The target was a uracil-DNA glycosylase family protein from Eubacteriales.

Target sequence: MKLHFFLPYLMDEIQLIAPKMIVTLGNVPLKAVSGDNSMNIGDVHGKPYTLTDGRILFPLYHPAAIIYNRALTQVYQEDLVTLKDFFGTL

Starting nanobody, numbered sequentially along the chain: QVQLVESGGGLVQAGGSLRLSCAASGSISRIFRMGWYRQAPGKQRELVAAITDEGRTNYADSVKGRFTISRDNAKNTVYLQMNSLKPGDTAVYYCNLYIQRGRRLYSYWGQGTQVTVSS

Modelled complex:
């Protein structure tokens, strides 16, 4: 499966292609990977962060959130464009 | 605040060369990555070349062997040497930087410089 930024099943392939980058979907993995319970997906989505081990964290809304809030569709699409642009520079 | 000033664009005949420059000024901390993107009319913006603070480079397949990215860290400046230009290289070229502030990487974009390659 190629990295197309629209499918959550690409997280292992994203890590294999860009081993220093972790994409998280939703609040639970965001807080686990960052080690920071004060981070909230609403504040940090679509923004790359450095982790203490040198890896890059790129948080996204969980795709299921779009089902419950269609206003997030364009936000999610814009964040995927940002991710694609950023990934191409690694 | 960070300001980006792009220069070096213009009109050139096919087979010619141009050198783009992008100088960053203002509140500059660690520049994680510098890069060039381009957008032709009716097309999506695409990565052309990028260089990290460790010196690793990445090029679009369409420009490999013809374009060379470099950076001057003392001047906070990134360059794109463009050789063997083709009409298909015609586009607006945008400088992009990622600057690290704390643990977040912030993106900054230039306003773009036109490159036009005539047949």
């Amino acid at each position: 499966m190629k990295l197309h930024f629209f499918l959550p099943y690409l997280m292992d392939e994203i890590q294999l292609i860009a081993p220093k980058m972790i994409v998280t979907l939703g609040n639970v993995p965001l807080k686990a990977v960052s080690g920071d319970n004060s981070m909230n997906i609403g504040d940090v989505h679509g923004k790359p962060y450095t982790l203490t081990d040198g890896r890059i964290l790129f948080p996204l809304y969980h795709p299921a959130a779009i089902i419950y809030n269609r206003a997030l569709t364009q936000v999610y699409q814009e964040d995927l464009v940002t991710l694609k642009d950023f990934f191409g520079t690694l | 605040q960070v300001q980006l000033v792009e220069s070096g664009g213009g009109l050139v005949q096919a087979g010619g060369s141009l050198r783009l420059s992008c100088a960053a000024s203002g509140s500059i901390s660690r520049i994680f990555r510098m890069g060039w993107y381009r957008q032709a009319p009716g097309k999506q913006r695409e990565l052309v070349a990028a260089i990290t603070d460790e010196g690793r480079t990445n090029y679009a397949d369409s420009v490999k062997g013809r374009f060379t990215i470099s950076r001057d860290n003392a001047k906070n400046t990134v360059y794109l040497q463009m050789n063997s230009l083709k009409p298909g290289d015609t586009a607006v070229y945008y400088c992009n930087l990622y600057i690290q502030r704390g643990r977040r990487l912030y993106s900054y974009w230039g306003q773009g410089t036109q490159v036009t390659v005539s047949s």

All structures and effects on binding reported here came from computation, and none was measured experimentally.

The first variant carried R104W in the nanobody's CDR3 and scored above the starting design. R104 had rested against target K47 and Y49, with its positive charge close to that of the lysine. Tryptophan kept both contacts and also reached target M39, V44 and P48, so the gain probably came from covering a largely nonpolar patch while removing a repulsion. Two framework bonds to target D85, from binder Y37 and R45, were lost, but the mutation was carried forward.

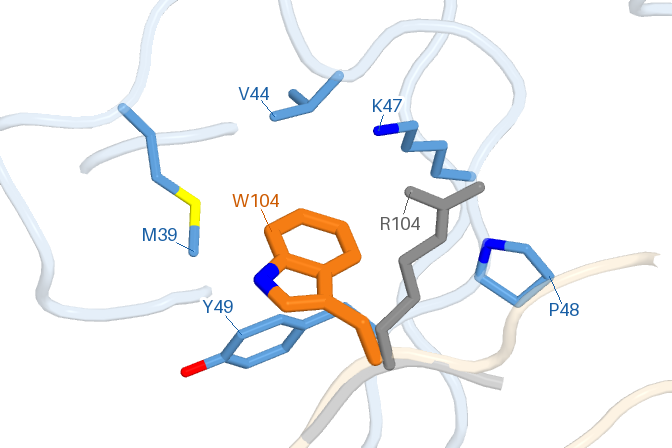
R104W beside target M39, V44, K47, P48 and Y49, with the old side chain gray, the new one orange and target residues blue. Dashes in these pictures mark polar contacts in a single prediction; the description keeps to bonds found in a majority of the models.

The neighboring CDR3 mutation L105I ranked worse than the best design so far and was not kept. Like leucine, isoleucine made a backbone hydrogen bond with target P48 and lay against P48, T50 and F86. The losses occurred elsewhere, where binder R33, L47 and N58 stopped packing against target F86, D85 and G88, respectively. The local contacts did not explain the decline.

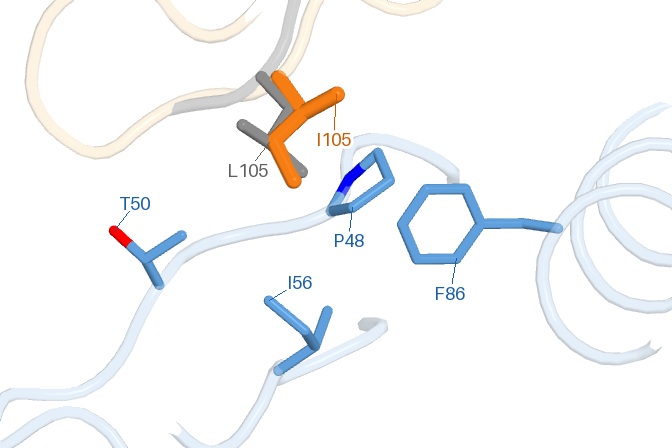
L105I with target P48, T50, I56 and F86.

A variant combining E54G in CDR2 with R103G and W104K in CDR3 was expected to be a much weaker binder, and it could not be placed reliably on the target. Binder E54 had only grazed target K20, whereas R103 had paired its backbone with target T50 and W104 had covered the nonpolar patch. Loss of the indole ring and a more flexible loop were plausible causes, although their effects could not be separated.

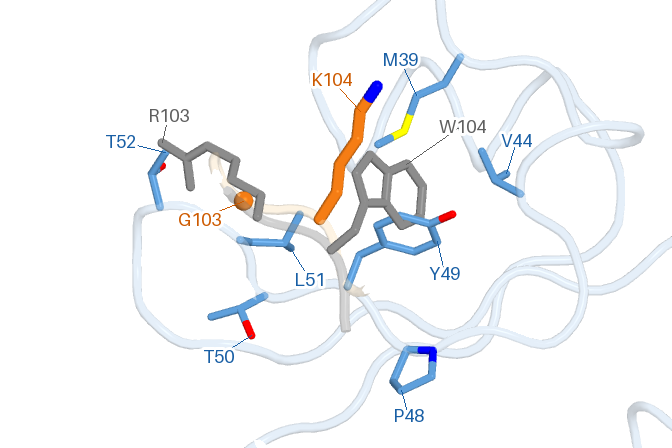
W104K and R103G with target M39, V44, P48, Y49, T50, L51 and T52.

On its own, R103L was computed to be unfavorable. Leucine preserved the contact with target Y49 and the backbone pairing with target T50, but lacked the additional hydrogen bond that the arginine side chain had donated to the T50 backbone. This suggested that a polar side chain was useful along the edge of this target strand.

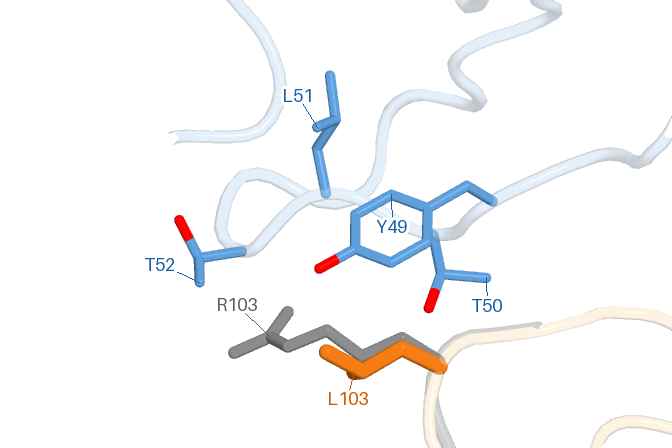
R103L alongside target Y49, T50, L51 and T52.

Together, the CDR3 mutations G102L, W104F and L105I scored far below the best design so far, still the R104W variant. Position 102 lost its slight contact with target T50, and the smaller ring of F104 no longer reached target P48, while I105 kept the contacts of leucine. Binder R33 also lost its hydrogen bond to target T89. Reduced coverage of the patch may have contributed, but no single mutation could be blamed.

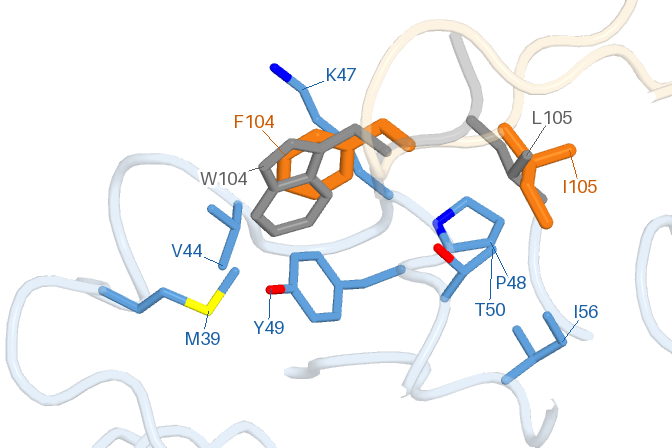
W104F and L105I with target M39, V44, K47, P48, Y49, T50 and I56.

In CDR2, A50T was expected to reduce affinity sharply. The alanine had made only marginal contact with target T89, and no dependable complex was predicted with threonine. A larger, branched side chain may not have fitted here, though the contacts alone did not establish this.

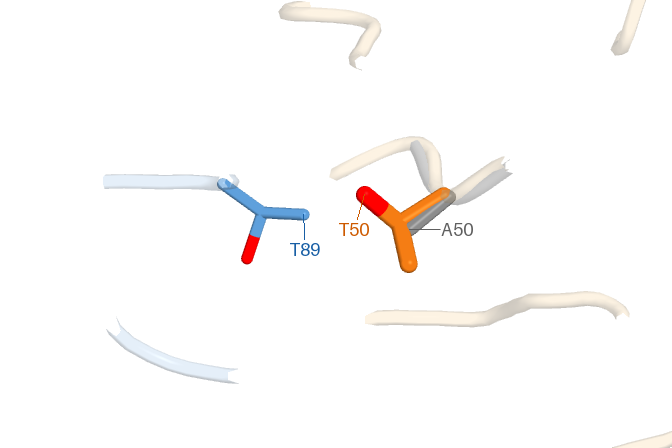
A50T near target T89, with the variant laid onto the earlier design's pose.

The combination of F32I in CDR1 with Q100L and W104A in CDR3 ranked far worse. Binder F32 had nestled against target I56, F86 and L90, none of which isoleucine steadily engaged. Leucine could not reproduce the hydrogen bond from Q100 to target T50, and A104 retained only Y49 of the target patch. A new salt bridge between binder R103 and target D36 apparently did not compensate for removing two aromatic groups and a polar contact.

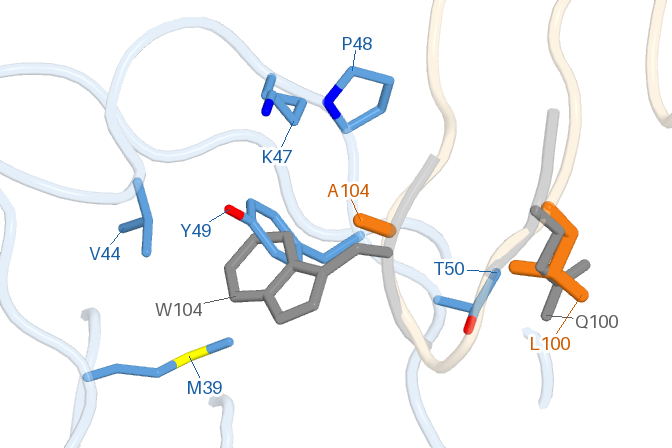
W104A and Q100L with target M39, V44, K47, P48, Y49 and T50.

With L105M in CDR3, the ranking was essentially unchanged, and leucine was retained. Methionine maintained the backbone bond to target P48 and the packing against P48 and F86, while exchanging target T50 for I56. A flexible hydrophobic side chain of similar size thus appeared to be an adequate substitute.

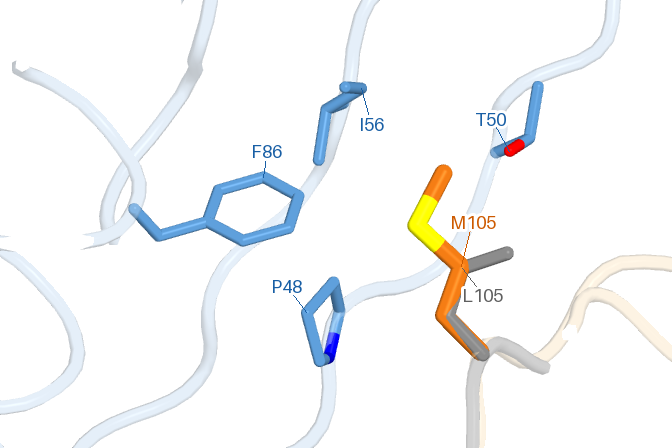
L105M among target P48, T50, I56 and F86.

The CDR1 mutation R33S was expected to enhance affinity. Arginine had touched target F86 and formed hydrogen bonds to T89 and the backbone of D85, whereas serine merely brushed T89. However, binder Y37 regained its hydrogen bond to the target D85 backbone, and binder R45 its salt bridge with D85. The long arginine may have competed with these framework residues, so that removing it let the nanobody settle more favorably. R33S joined R104W in the best design so far.

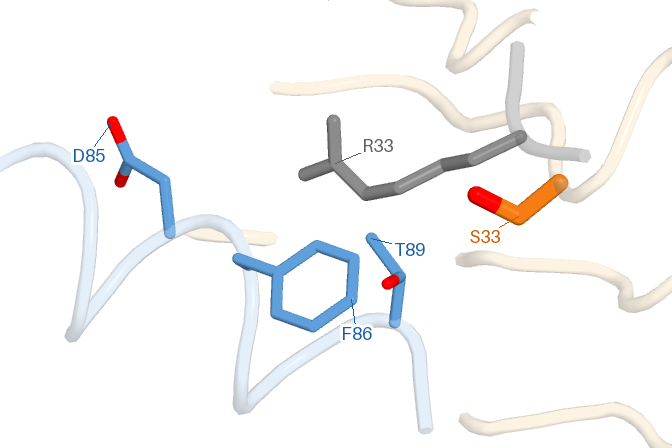
R33S with target D85, F86 and T89.

When S33D in CDR1, R56S in CDR2 and R103S in CDR3 were introduced together, the variant scored far below that design. Its position on the target was uncertain. R56S removed a positive charge that had been near target K20, but S33D put an acid in the region facing target D85, and R103S shortened a side chain that had touched target Y49 and T52. Either of the latter changes could have outweighed any relief of repulsion.

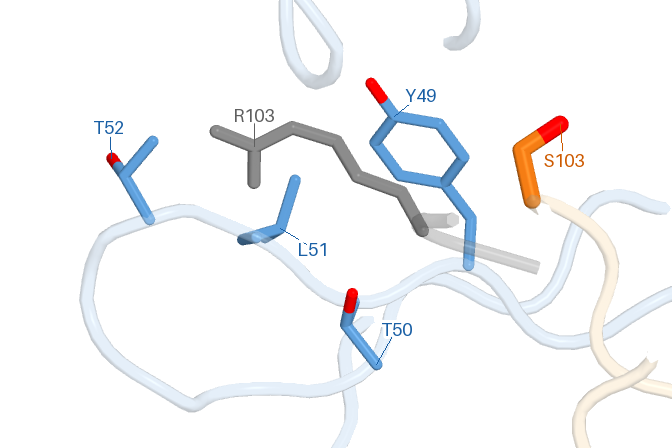
R103S superimposed on the earlier design's pose, with target Y49, T50, L51 and T52.

N58R, in CDR2, was computed to be neutral and was not adopted. The asparagine's hydrogen bond to the backbone of target G88 gave way to packing of the arginine against target L90, apparently an even exchange.

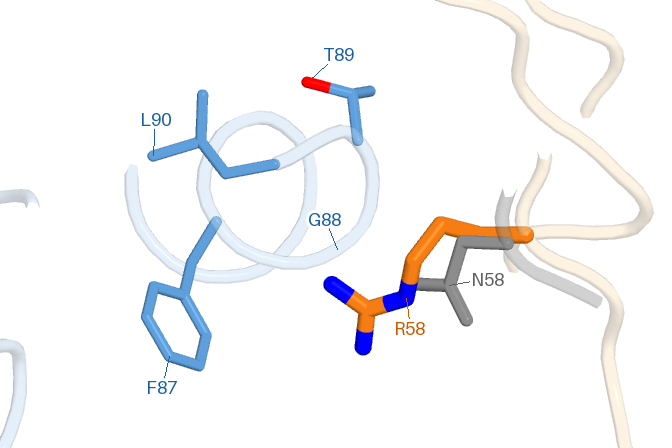
N58R beside target F87, G88, T89 and L90.

A variant with only W104K in CDR3 was expected to be a far weaker binder than the best design so far. Lysine kept target Y49 but gave up packing against M39, V44, K47 and P48, and it returned a positive charge to the vicinity of target K47. This resembled the starting arginine and supported the inference that the patch favored a broad, uncharged ring.

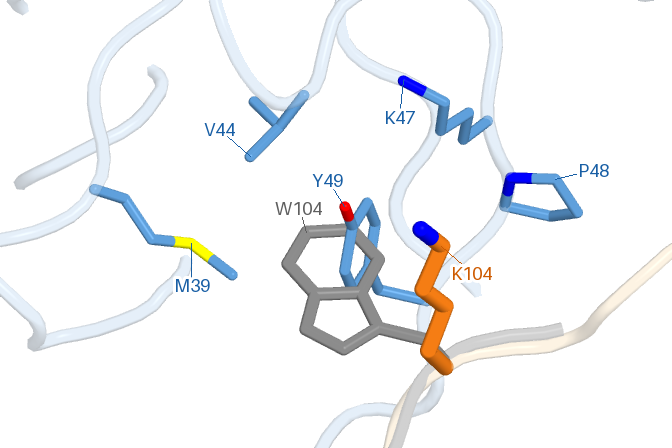
W104K with target M39, V44, K47, P48 and Y49.

The single CDR1 mutation F32L ranked worse. Phenylalanine had contacted target I56, F86 and L90, while leucine made no persistent contact, and new interactions of binder S33 and Y37 with target T89 did not make up the difference. As with the earlier isoleucine, hydrophobic character seemed insufficient without the reach of the aromatic ring.

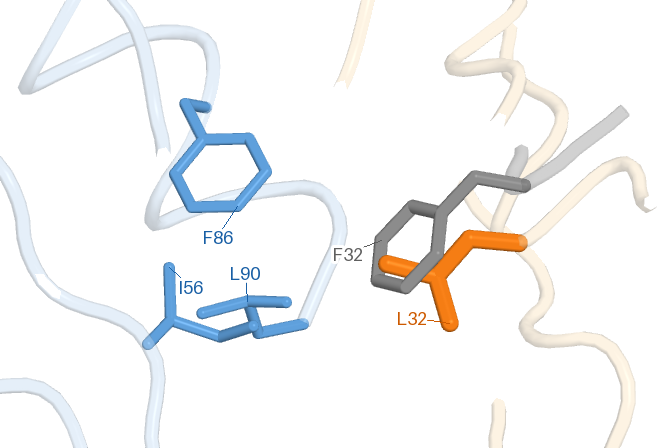
F32L with target I56, F86 and L90.

In CDR3, L105K was computed to be strongly unfavorable, and no reliable binding arrangement emerged. Leucine had sat against target P48, T50 and F86. Placing a charged amine in this mostly nonpolar site probably carried a desolvation cost that methionine and isoleucine had avoided.

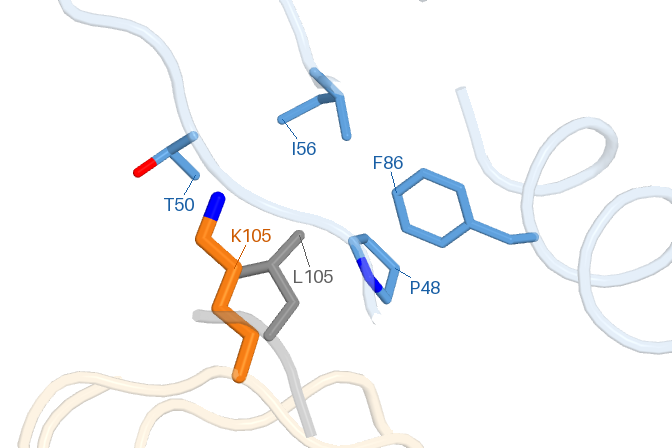
L105K laid onto the earlier design's pose, with target P48, T50, I56 and F86.

A variant bearing D53S in CDR2 with L105I and Y106D in CDR3 scored above the best design so far, and all three mutations were carried forward. Position 53 had no stable target contact before or after. I105 kept the backbone bond to target P48 and the packing against P48 and F86 but left T50, and D106 gave up the tyrosine's contact with target K47. Elsewhere, binder N58 gained a hydrogen bond to the backbone of target L90, and binder Y98 reached target T89. Aspartate may have offered a longer-range attraction to K47, but the source of the gain was not isolated. Since L105I alone had been unfavorable in an earlier background, its cost was either offset or dependent on context.

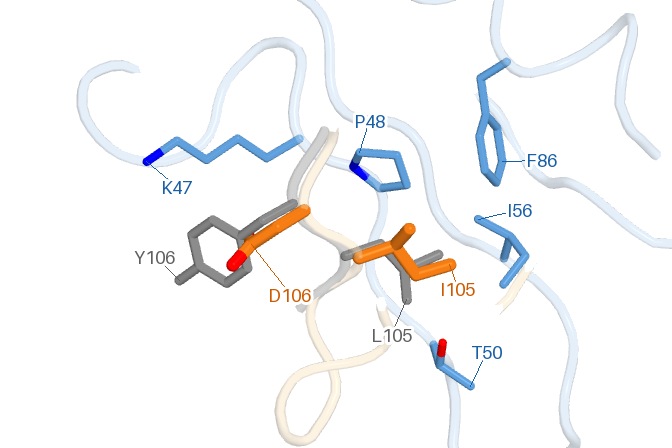
L105I and Y106D with target K47, P48, T50, I56 and F86.

In this new background, N58R in CDR2 scored about level with the best design so far. Asparagine had bonded to the backbones of target G88 and L90, and arginine bonded only to that of L90. Either polar side chain appeared able to engage the end of the target chain, and asparagine stayed.

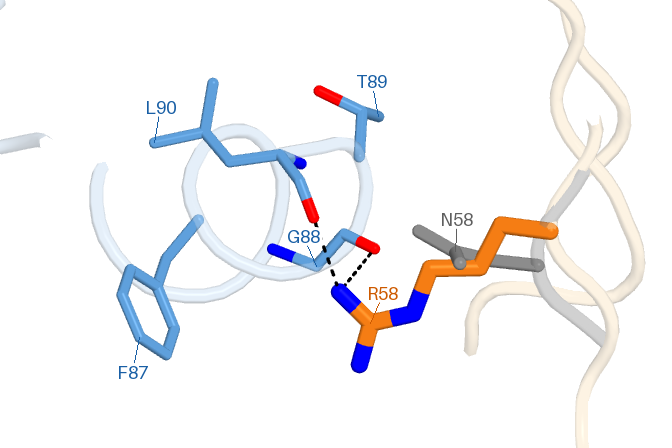
N58R with target F87, G88, T89 and L90.

Applied to the same design, W104K was expected to reduce affinity and was rejected. Packing by this CDR3 position again shrank to target Y49 alone, with a like charge near target K47. Binder R103 also formed a salt bridge with target D36 at the expense of its contacts with Y49 and T52, suggesting that tryptophan helped hold its neighbor along the strand.

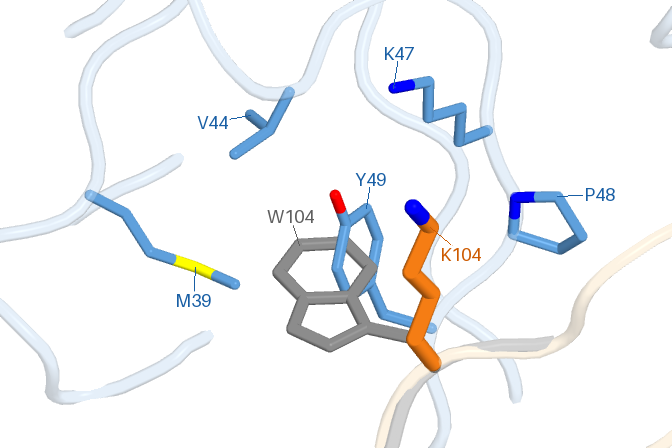
W104K beside target M39, V44, K47, P48 and Y49.

R30S in CDR1 left the predicted affinity about the same and was not retained. Neither arginine nor serine engaged the target consistently, as expected for a position outside the interface.

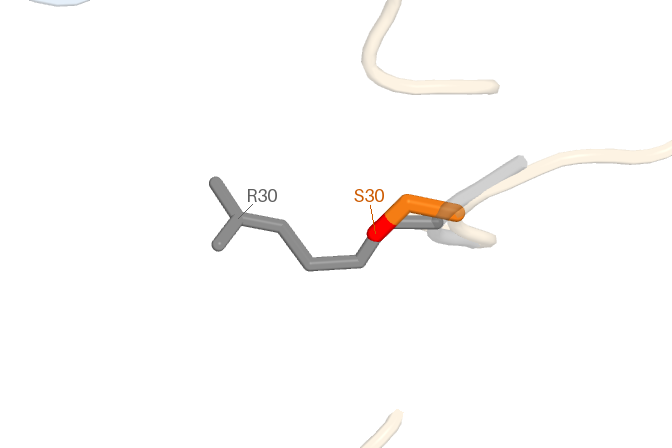
R30S, with no target residue close enough to be drawn.

The combination of S33N in CDR1, N58G in CDR2 and I105L in CDR3 ranked far worse than the best design so far. N33 gained a hydrogen bond to target T89 and L105 recovered contact with target T50, but glycine lost the bonds from N58 to the backbones of target G88 and L90. Binder Y98 shifted from target T89 to P48, and binder W109 lost contact with target D85. The missing side chain at position 58 was a plausible cause, though the other mutations may have contributed.

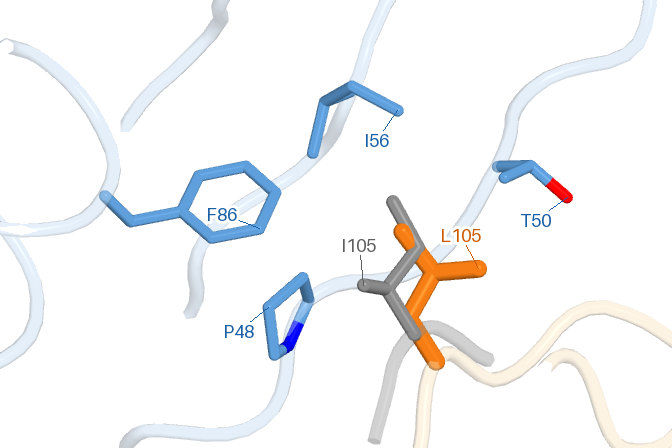
I105L with target P48, T50, I56 and F86.

The best design overall carried R33S, D53S, R104W, L105I and Y106D. It ranked far better than the starting nanobody, and its interface was predicted with confidence.

Final sequence: QVQLVESGGGLVQAGGSLRLSCAASGSISRIFSMGWYRQAPGKQRELVAAITSEGRTNYADSVKGRFTISRDNAKNTVYLQMNSLKPGDTAVYYCNLYIQRGRWIDSYWGQGTQVTVSS

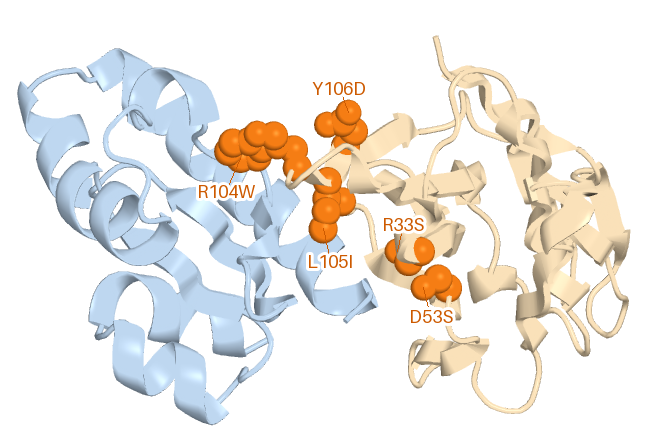
The final complex, with the target pale blue, the binder pale orange and the side chains that differ from the start as orange spheres.

Overall, the predictions favored a binder whose CDR3 paired its backbone with target P48 and T50 and covered the adjacent nonpolar surfaces. Tryptophan was preferred at binder position 104, spanning target M39, V44, K47, P48 and Y49. Position 105 called for a hydrophobic side chain against target P48 and F86, with leucine, methionine or isoleucine serving according to context. Arginine, with its extra hydrogen bond, was favored over leucine at 103, and phenylalanine over leucine at 32, facing target F86 and L90.

Along the target's terminal helix, the predictions favored small residues at binder positions 33 and 50, framework Y37 and R45 bonded to target D85, and asparagine or arginine at 58 to engage the end of the chain. The single changes to avoid were a positive charge at 104 or 105, loss of the ring at 32, leucine at 103 and threonine at 50. Glycine at 58 or 103 also appeared unfavorable, although it was tested only alongside other mutations.